A two-helix minibinder against the antiterminator LoaP

The binder covered a mostly hydrophobic patch of LoaP from Eubacteriales, where two helical stretches and their adjoining loops present methionine and aromatic side chains inside a rim of charged residues. Nothing here was measured, and every structure and outcome is a computed prediction.

The target sequence, possibly a single domain of the protein: MTINYFVFFVQTGKEQMACDFLNKMMNDINTVAFIPKIEVIYKKSKNTHKELKPMFAGYVIVRTLMDAESFITEAIMTTKYIKWFINLLGKQEPDCMALNEQESNFILSLCNKDYIVEQSLGLIKGDQIIINSGPLKGRESRIKRIDRHKRRALIELQFMGQIRNVYVSLEILSKSREGFPINNITALEC

The starting 64-residue binder: MRERAERRERILRLIFQALFEWFEKQLDKMSDSERSELFDVVARIYRGLKRMLREVRRARRRAR

A model of the two together, with the target as the first chain:
């Protein structure tokens, strides 16, 4: 049996409802719908709070053990009369998968078991970024840009054959004046 | 016999359409807890309709 990944494009704002619907209607066929989400931590006025936002707005990912033809048939029957399901992506590919194994493995490696990309914690030493904990640990080379004011890092990944830029949460715990001056090279302004 | 099975399949597909069109209209009217209960009920109905459709399709294959 082969694990297949499909992607539904849905009306923006309906991602969670679509995900819940798919898990309820297709749950007896070894199929799981999920939405990779990122923690977003921001400070407004005197408050700091966390939100969860979809990593890919408008998309719901489905992992299934069904063969591709059977899944597509079931998925179309289930969703075609519900207007917030806009499209099933990957059905015209030769292998009928929207995500290849490399793409899905990388995305899932960033996620916890609830499909959330949690905040990473790191520090800057000279010109180097060192990640102490979180999804970016061991993946420092994937960081293209850091925005310390907004507590986020820009990473690139592939999603459905296209390069996508995604912000994930990163807190820089330390810039040391005491032993190593940290200049503005790593501080980026919006 | 073949025409009867074909008619039953067509009727079942119309019922699928009606079920999901009705379902979509209800979601805007419901709280989160009501929505969860609706999903459970609709999922049970859908599973029954799928079983019936499989039986009809098997009958059509045998009639050929």
């Amino acid at each position: 049996m082969t694990i297949n990944y499909f992607v539904f494009f849905v009306q923006t704002g309906k991602e969670q409802m679509a995900c819940d619907f798919l898990n309820k209607m297709m749950n007896d066929i070894n199929t799981v719908a999920f939405i990779p989400k990122i923690e977003v931590i921001y400070k407004k006025s005197k408050n700091t709070h966390k939100e969860l936002k979809p990593m890919f707005a408008g998309y719901v990912i489905v992992r299934t053990l069904m063969d591709a033809e059977s899944f597509i048939t079931e998925a179309i029957m289930t969703t075609k009369y519900i207007k917030w399901f806009i499209n099933l992506l990957g059905k015209q590919e030769p292998d009928c998968m929207a995500l290849n194994e490399q793409e899905s493995n990388f995305i899932l490696s960033l996620c916890n078991k609830d499909y959330i990309v949690e905040q990473s914690l790191g520090l800057i030493k000279g010109d180097q970024i060192i990640i102490n904990s979180g999804p970016l640990k061991g993946r420092e080379s994937r960081i293209k840009r850091i925005d310390r004011h907004k507590r986020r890092a820009l990473i690139e990944l592939q999603f459905m054959g296209q390069i996508r830029n995604v912000y994930v949460s990163l807190e820089i715990l330390s810039k040391s004046r005491e032993g190593f001056p940290i200049n503005n090279i790593t501080a980026l302004e919006c | 016999m073949r025409e009867r099975a074909e008619r039953r399949e067509r009727i079942l597909r119309l019922i699928f359409q009606a079920l999901f069109e009705w379902f979509e209209k209800q979601l805007d009217k419901m709280s989160d807890s009501e929505r969860s209960e609706l999903f459970d009920v609709v999922a049970r109905i859908y599973r029954g309709l799928k079983r019936m459709l499989r039986e009809v399709r098997r009958a059509r294959r045998r009639a050929r």

Each mutant was built on the best design so far, called the reference, and compared with it.

The first mutant had glutamate in place of the binder's Asp28, which conferred no change in predicted binding. The aspartate, on the first helix, had only grazed the target's Lys14, and the longer glutamate found no lasting partner. With so little at stake there, the starting design remained the reference.

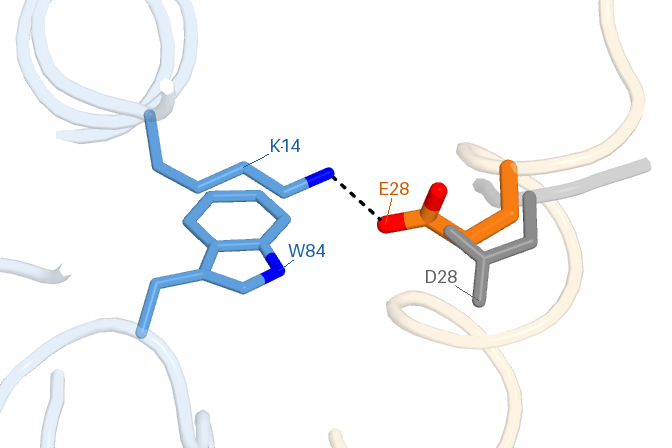
Glutamate in place of binder Asp28, near target Lys14 and Trp84, with the old side chain gray, the new one orange and target residues blue. Each close-up shows one of several predicted models, with close polar atoms joined by dashes; a bond that most other predictions lack is treated as absent in the text.

Lysine in place of Arg35, on the binder's second helix, produced essentially unaltered binding in the model. Both side chains lay against the target's Met17, presumably because either offers a long aliphatic stalk beneath its charge. Arginine was retained.

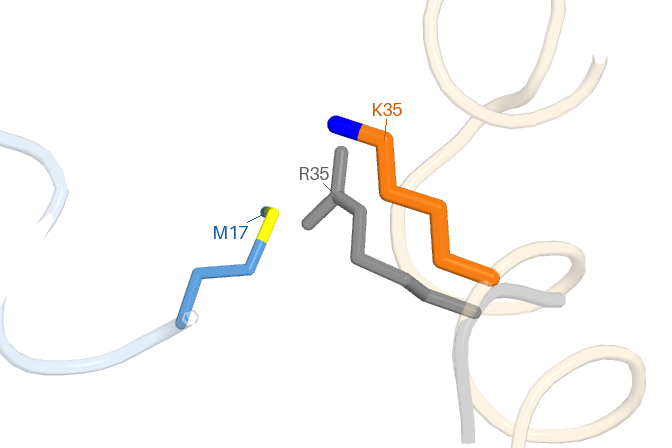
Lysine in place of binder Arg35, beside target Met17.

Valine in place of Arg35, with phenylalanine in place of Tyr46, greatly weakened predicted binding, and the pair was discarded. The binder's Tyr46 had rested on the target's Met25, Met77 and Thr78 and hydrogen-bonded to Glu74 and Thr78. Phenylalanine lacks that hydroxyl, and valine may be too short to reach the target's Met17. The mutant could not be placed reliably, however, and the two effects could not be separated.

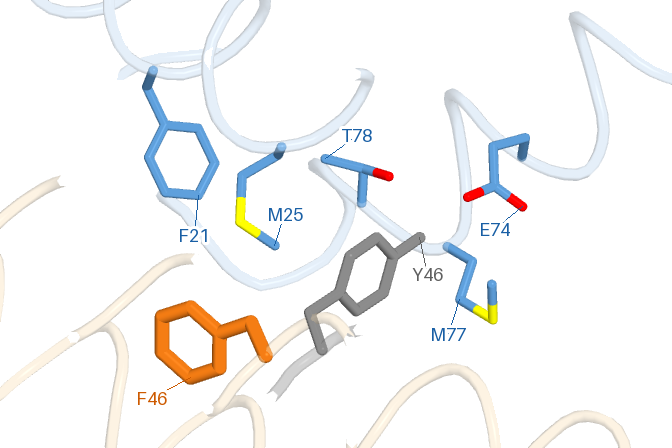
Phenylalanine in place of binder Tyr46, among target Phe21, Met25, Glu74, Met77 and Thr78.

Judged against the reference, histidine in place of Phe20 with valine in place of Tyr46 conferred sharply diminished predicted binding, and neither was kept. The binder's Phe20 had nestled among the target's Phe21, Thr78 and Ile82. No trustworthy complex emerged, but making one central ring polar while removing another plausibly left the hydrophobic patch poorly covered.

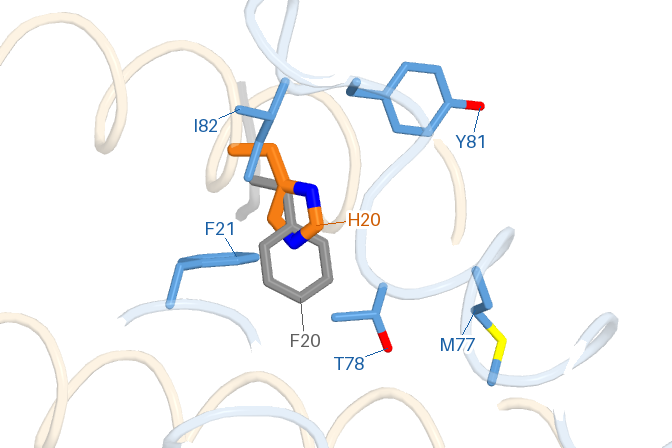
Histidine in place of binder Phe20, with target Phe21, Met77, Thr78, Tyr81 and Ile82.

What tyrosine in place of Arg47 and asparagine in place of Lys50 produced was much weaker computed binding, so the reference stood. On the binder's second helix, Arg47 had merely brushed the target's Asn27, while Lys50 formed a salt bridge with Glu74 and leaned on Met77. Losing that bridge is a tempting explanation, but the mutant's position was uncertain and either mutation could have been responsible.

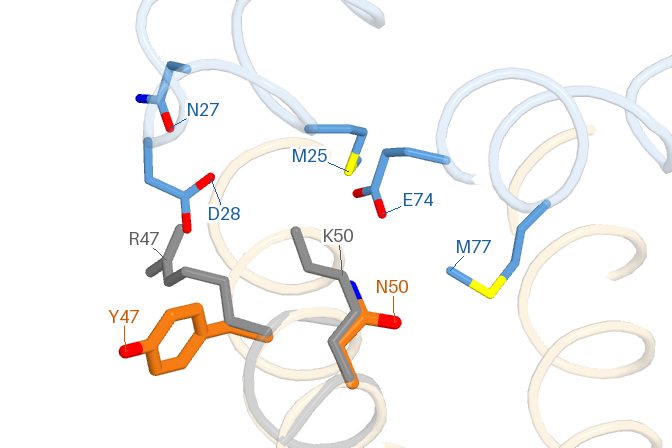
Tyrosine and asparagine in place of binder Arg47 and Lys50, laid onto the earlier design's pose, with target Met25, Asn27, Asp28, Glu74 and Met77.

The consequence of phenylalanine in place of Val42, on the same helix, was weakened predicted binding, and it was dropped. Valine had touched the target's Met25, and the ring reached Phe21 as well. Elsewhere, the binder's Phe20 met the target's Tyr81, and its Arg13 came close to the like-charged Lys80. The extra bulk may have nudged the binder into a less comfortable position.

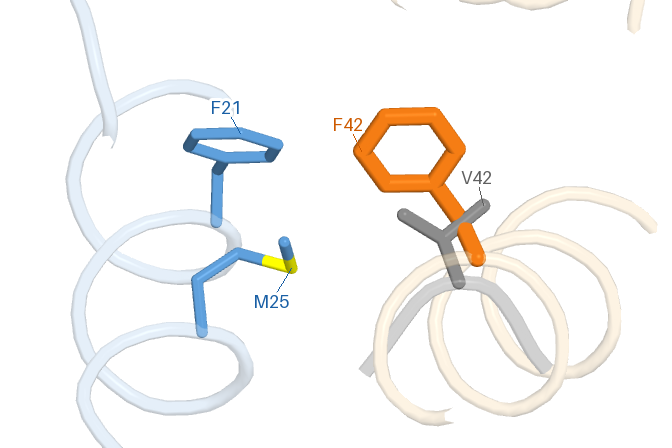
Phenylalanine in place of binder Val42, against target Phe21 and Met25.

Aspartate in place of Arg13, on the binder's first helix, conferred improved binding in the model. The arginine had made no consistent contact, whereas the aspartate formed a salt bridge with the target's Lys80 and both packed against and hydrogen-bonded to Tyr81. Reversing the charge apparently suited this lysine-bearing loop, and the mutant became the reference.

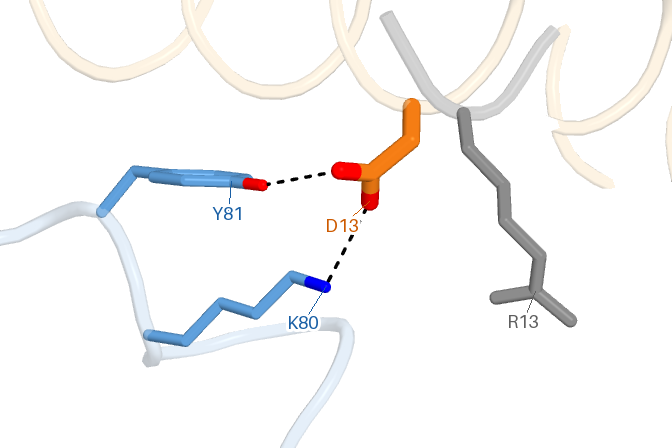
Aspartate in place of binder Arg13, with target Lys80 and Tyr81.

Tyrosine in place of Glu24, with histidine in place of Tyr46, produced far weaker predicted binding and went no further. The binder's Glu24 had lain along the target's Ile82, Lys83 and Trp84, hydrogen-bonding to the Lys83 backbone. Tyrosine gave up that bond and the Ile82 contact. His46 still touched the target's Met25 and Thr78 but lost the hydrogen bond to Thr78. Both helices thus shed polar contacts, and either loss may have mattered.

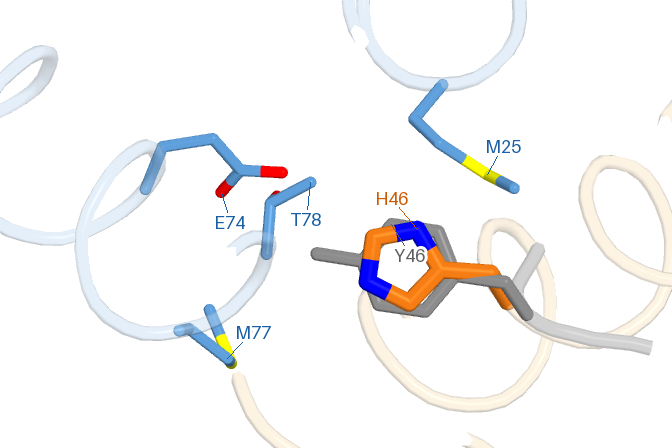
Histidine in place of binder Tyr46, with target Met25, Glu74, Met77 and Thr78.

Serine in place of Glu24, combined with phenylalanine in place of Tyr46, severely weakened predicted binding, leaving the reference unchanged. The model offered no dependable arrangement. Serine is probably too short to span the target's Ile82 to Trp84 as glutamate had, and phenylalanine cannot hydrogen-bond to the target's Thr78.

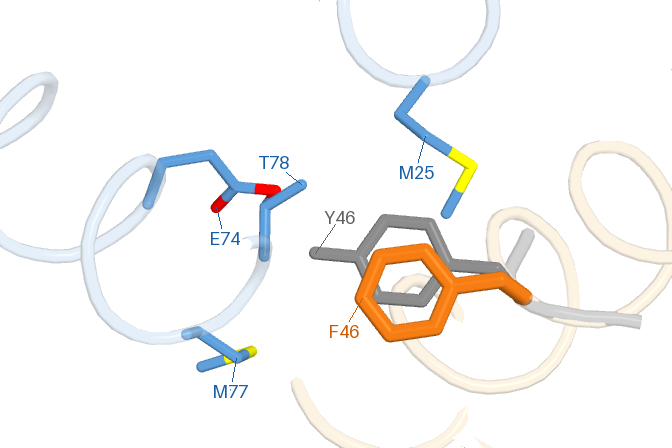
Phenylalanine in place of binder Tyr46, near target Met25, Glu74, Met77 and Thr78.

Against the reference, methionine in place of Glu21 with leucine in place of Ala43 conferred greatly diminished predicted binding, and both were set aside. The binder's Glu21 had only skimmed the target's Tyr81, but Ala43 sat directly against the target's Lys24 and Met25. Leucine may have crowded that spot, though this is a guess for a double mutant with no credible docked structure.

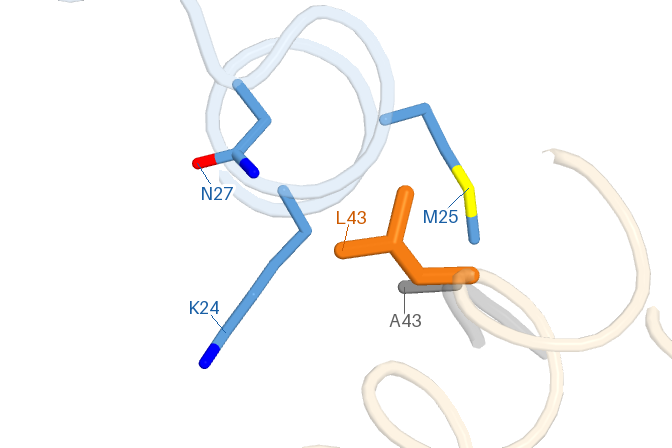
Leucine in place of binder Ala43, with target Lys24, Met25 and Asn27.

Phenylalanine in place of Tyr46, now alone, produced weaker predicted binding and was not adopted. The ring kept the target's Met25 but lost both packing and hydrogen bonding with Thr78. The binder's Phe20 also left the target's Phe21, and its Val42 and Ala43 left Met25, although its Glu24 gained a hydrogen bond to Trp84. In this background the hydroxyl seemed to help seat the helices. The loss was smaller than when Ser24 accompanied it, suggesting that the serine had carried its own cost.

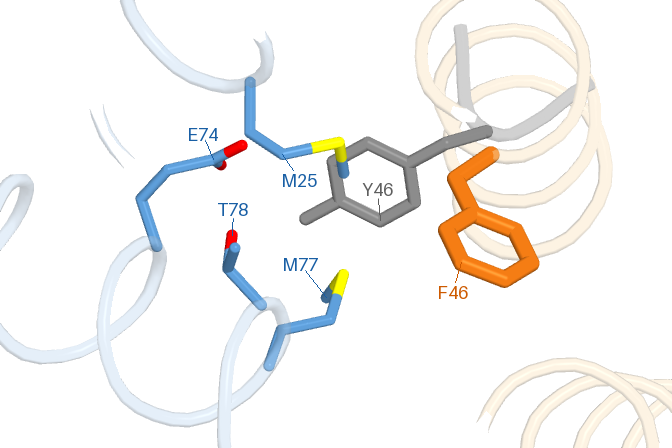
Phenylalanine alone in place of binder Tyr46, with target Met25, Glu74, Met77 and Thr78.

The consequence of lysine in place of Gln17 and methionine in place of Phe23 was greatly strengthened predicted binding, and this mutant became the reference. Both first-helix positions kept their partners, Lys17 on the target's Tyr81 and Met23 on its Phe21 and Ile82. The new contacts arose on the second helix, where Asp40, Tyr46 and Arg47 packed against the target's Lys24, Met77 and Asp28, respectively. A flexible methionine might let the binder settle more closely, but the local contacts did not explain the gain, and neither mutation was tested alone.

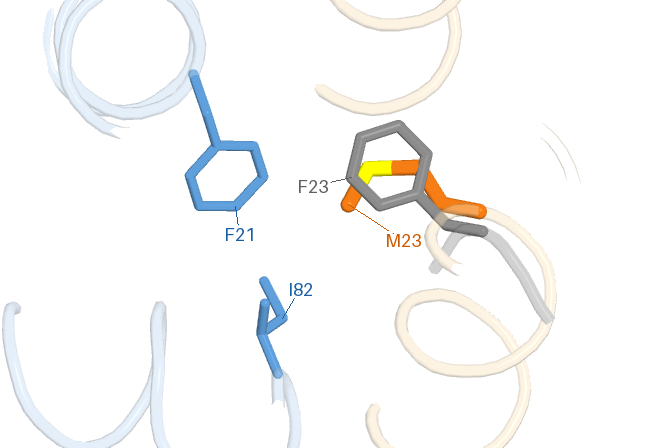
Methionine in place of binder Phe23, against target Phe21 and Ile82.

Proline in place of Asp28, with lysine in place of Arg47, conferred no appreciable change in predicted binding, so the reference stayed. Proline gave up a marginal touch on the target's Lys14. The binder's Arg47 had been salt-bridged to the target's own Asp28 and hydrogen-bonded to the backbone of its Lys24, whereas lysine scarcely reached that aspartate. The binder's Met23 and Tyr46 also lost the target's Ile82 and Met77, respectively, while Tyr46 gained a bond to the Thr78 backbone. The arginine's contacts therefore looked dispensable.

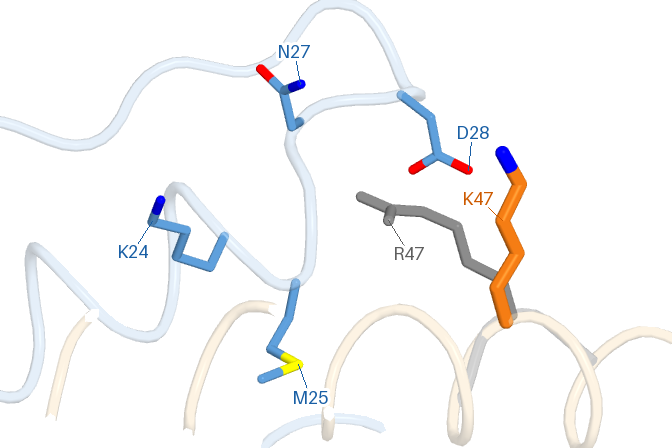
Lysine in place of binder Arg47, with target Lys24, Met25, Asn27 and Asp28.

Leucine in place of Phe20 produced largely unaltered computed binding and was not carried forward. It held on to the target's Phe21 and Ile82 and traded Met25 and Thr78 for Tyr81. The binder's Phe16 moved from the target's Met77 to Met25, while its Val42 lost Met25 and its Tyr46 lost the Thr78 hydrogen bond. The patch seemed able to repack around another sizeable hydrophobic side chain.

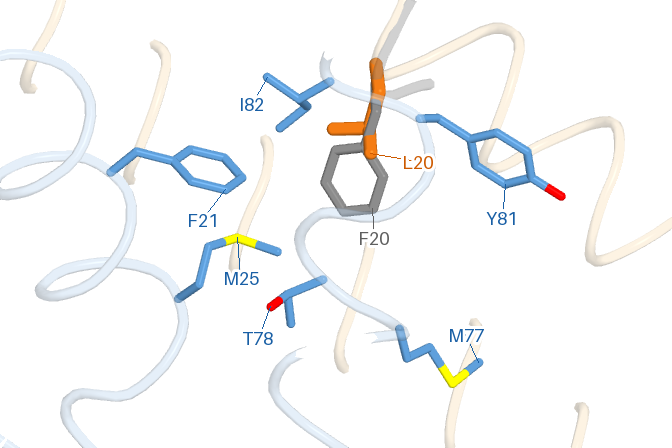
Leucine in place of binder Phe20, with target Phe21, Met25, Met77, Thr78, Tyr81 and Ile82.

Phenylalanine in place of Tyr46, on this newer reference, preserved predicted binding, and the tyrosine was kept. The hydrogen bond to the target's Thr78 went, as did the salt bridge from the binder's Lys50 to the target's Asp28, but the ring stayed on Met25, Met77 and Thr78. The hydroxyl apparently mattered less once the packing could hold without it.

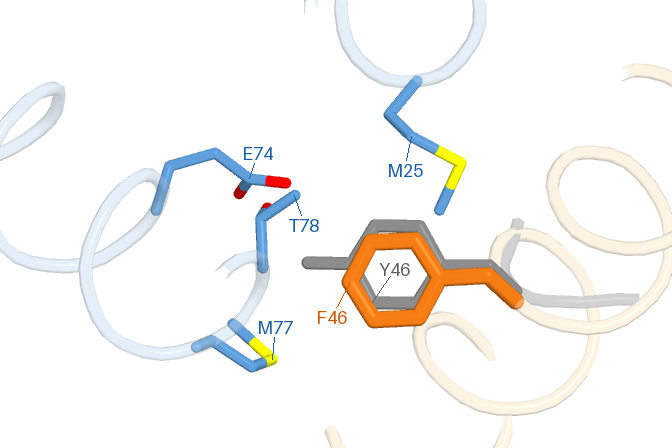
Phenylalanine in place of binder Tyr46 in the newer reference, with target Met25, Glu74, Met77 and Thr78.

The best design overall carried aspartate in place of Arg13, lysine in place of Gln17 and methionine in place of Phe23. It had a confidently modelled interface and was predicted to bind far better than the starting design.

Its sequence: MRERAERRERILDLIFKALFEWMEKQLDKMSDSERSELFDVVARIYRGLKRMLREVRRARRRAR

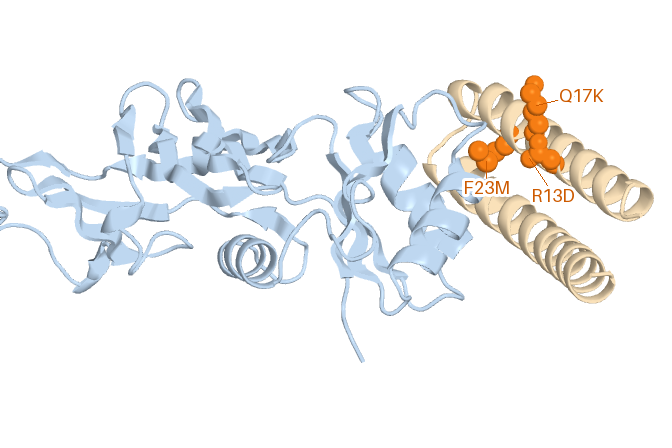
The final complex, with the target pale blue, the binder pale orange and the side chains that differ from the start as orange spheres.

For this target, the predictions favor hydrophobic cover over its Phe21, Met25, Met77, Thr78 and Ile82. On the binder, that means phenylalanine or leucine at 20, a six-membered aromatic ring at 46, with tyrosine the safer choice, and methionine at 23 paired with lysine at 17. Binder Phe16, Leu27 and Phe39 completed this surface but were never varied.

Around the rim, the predictions favor aspartate at binder position 13, facing the target's Lys80 and Tyr81. They also support keeping binder Glu24 along the target's Lys83 and Trp84, and binder Lys50 near the target's Glu74, though both were changed only in pairs. Binder positions 28, 35 and 47 tolerated conservative substitutions. The things to avoid are a bulky ring at 42 and, on the less certain evidence of double mutants, a larger residue at 43, histidine at 20, and valine or histidine at 46.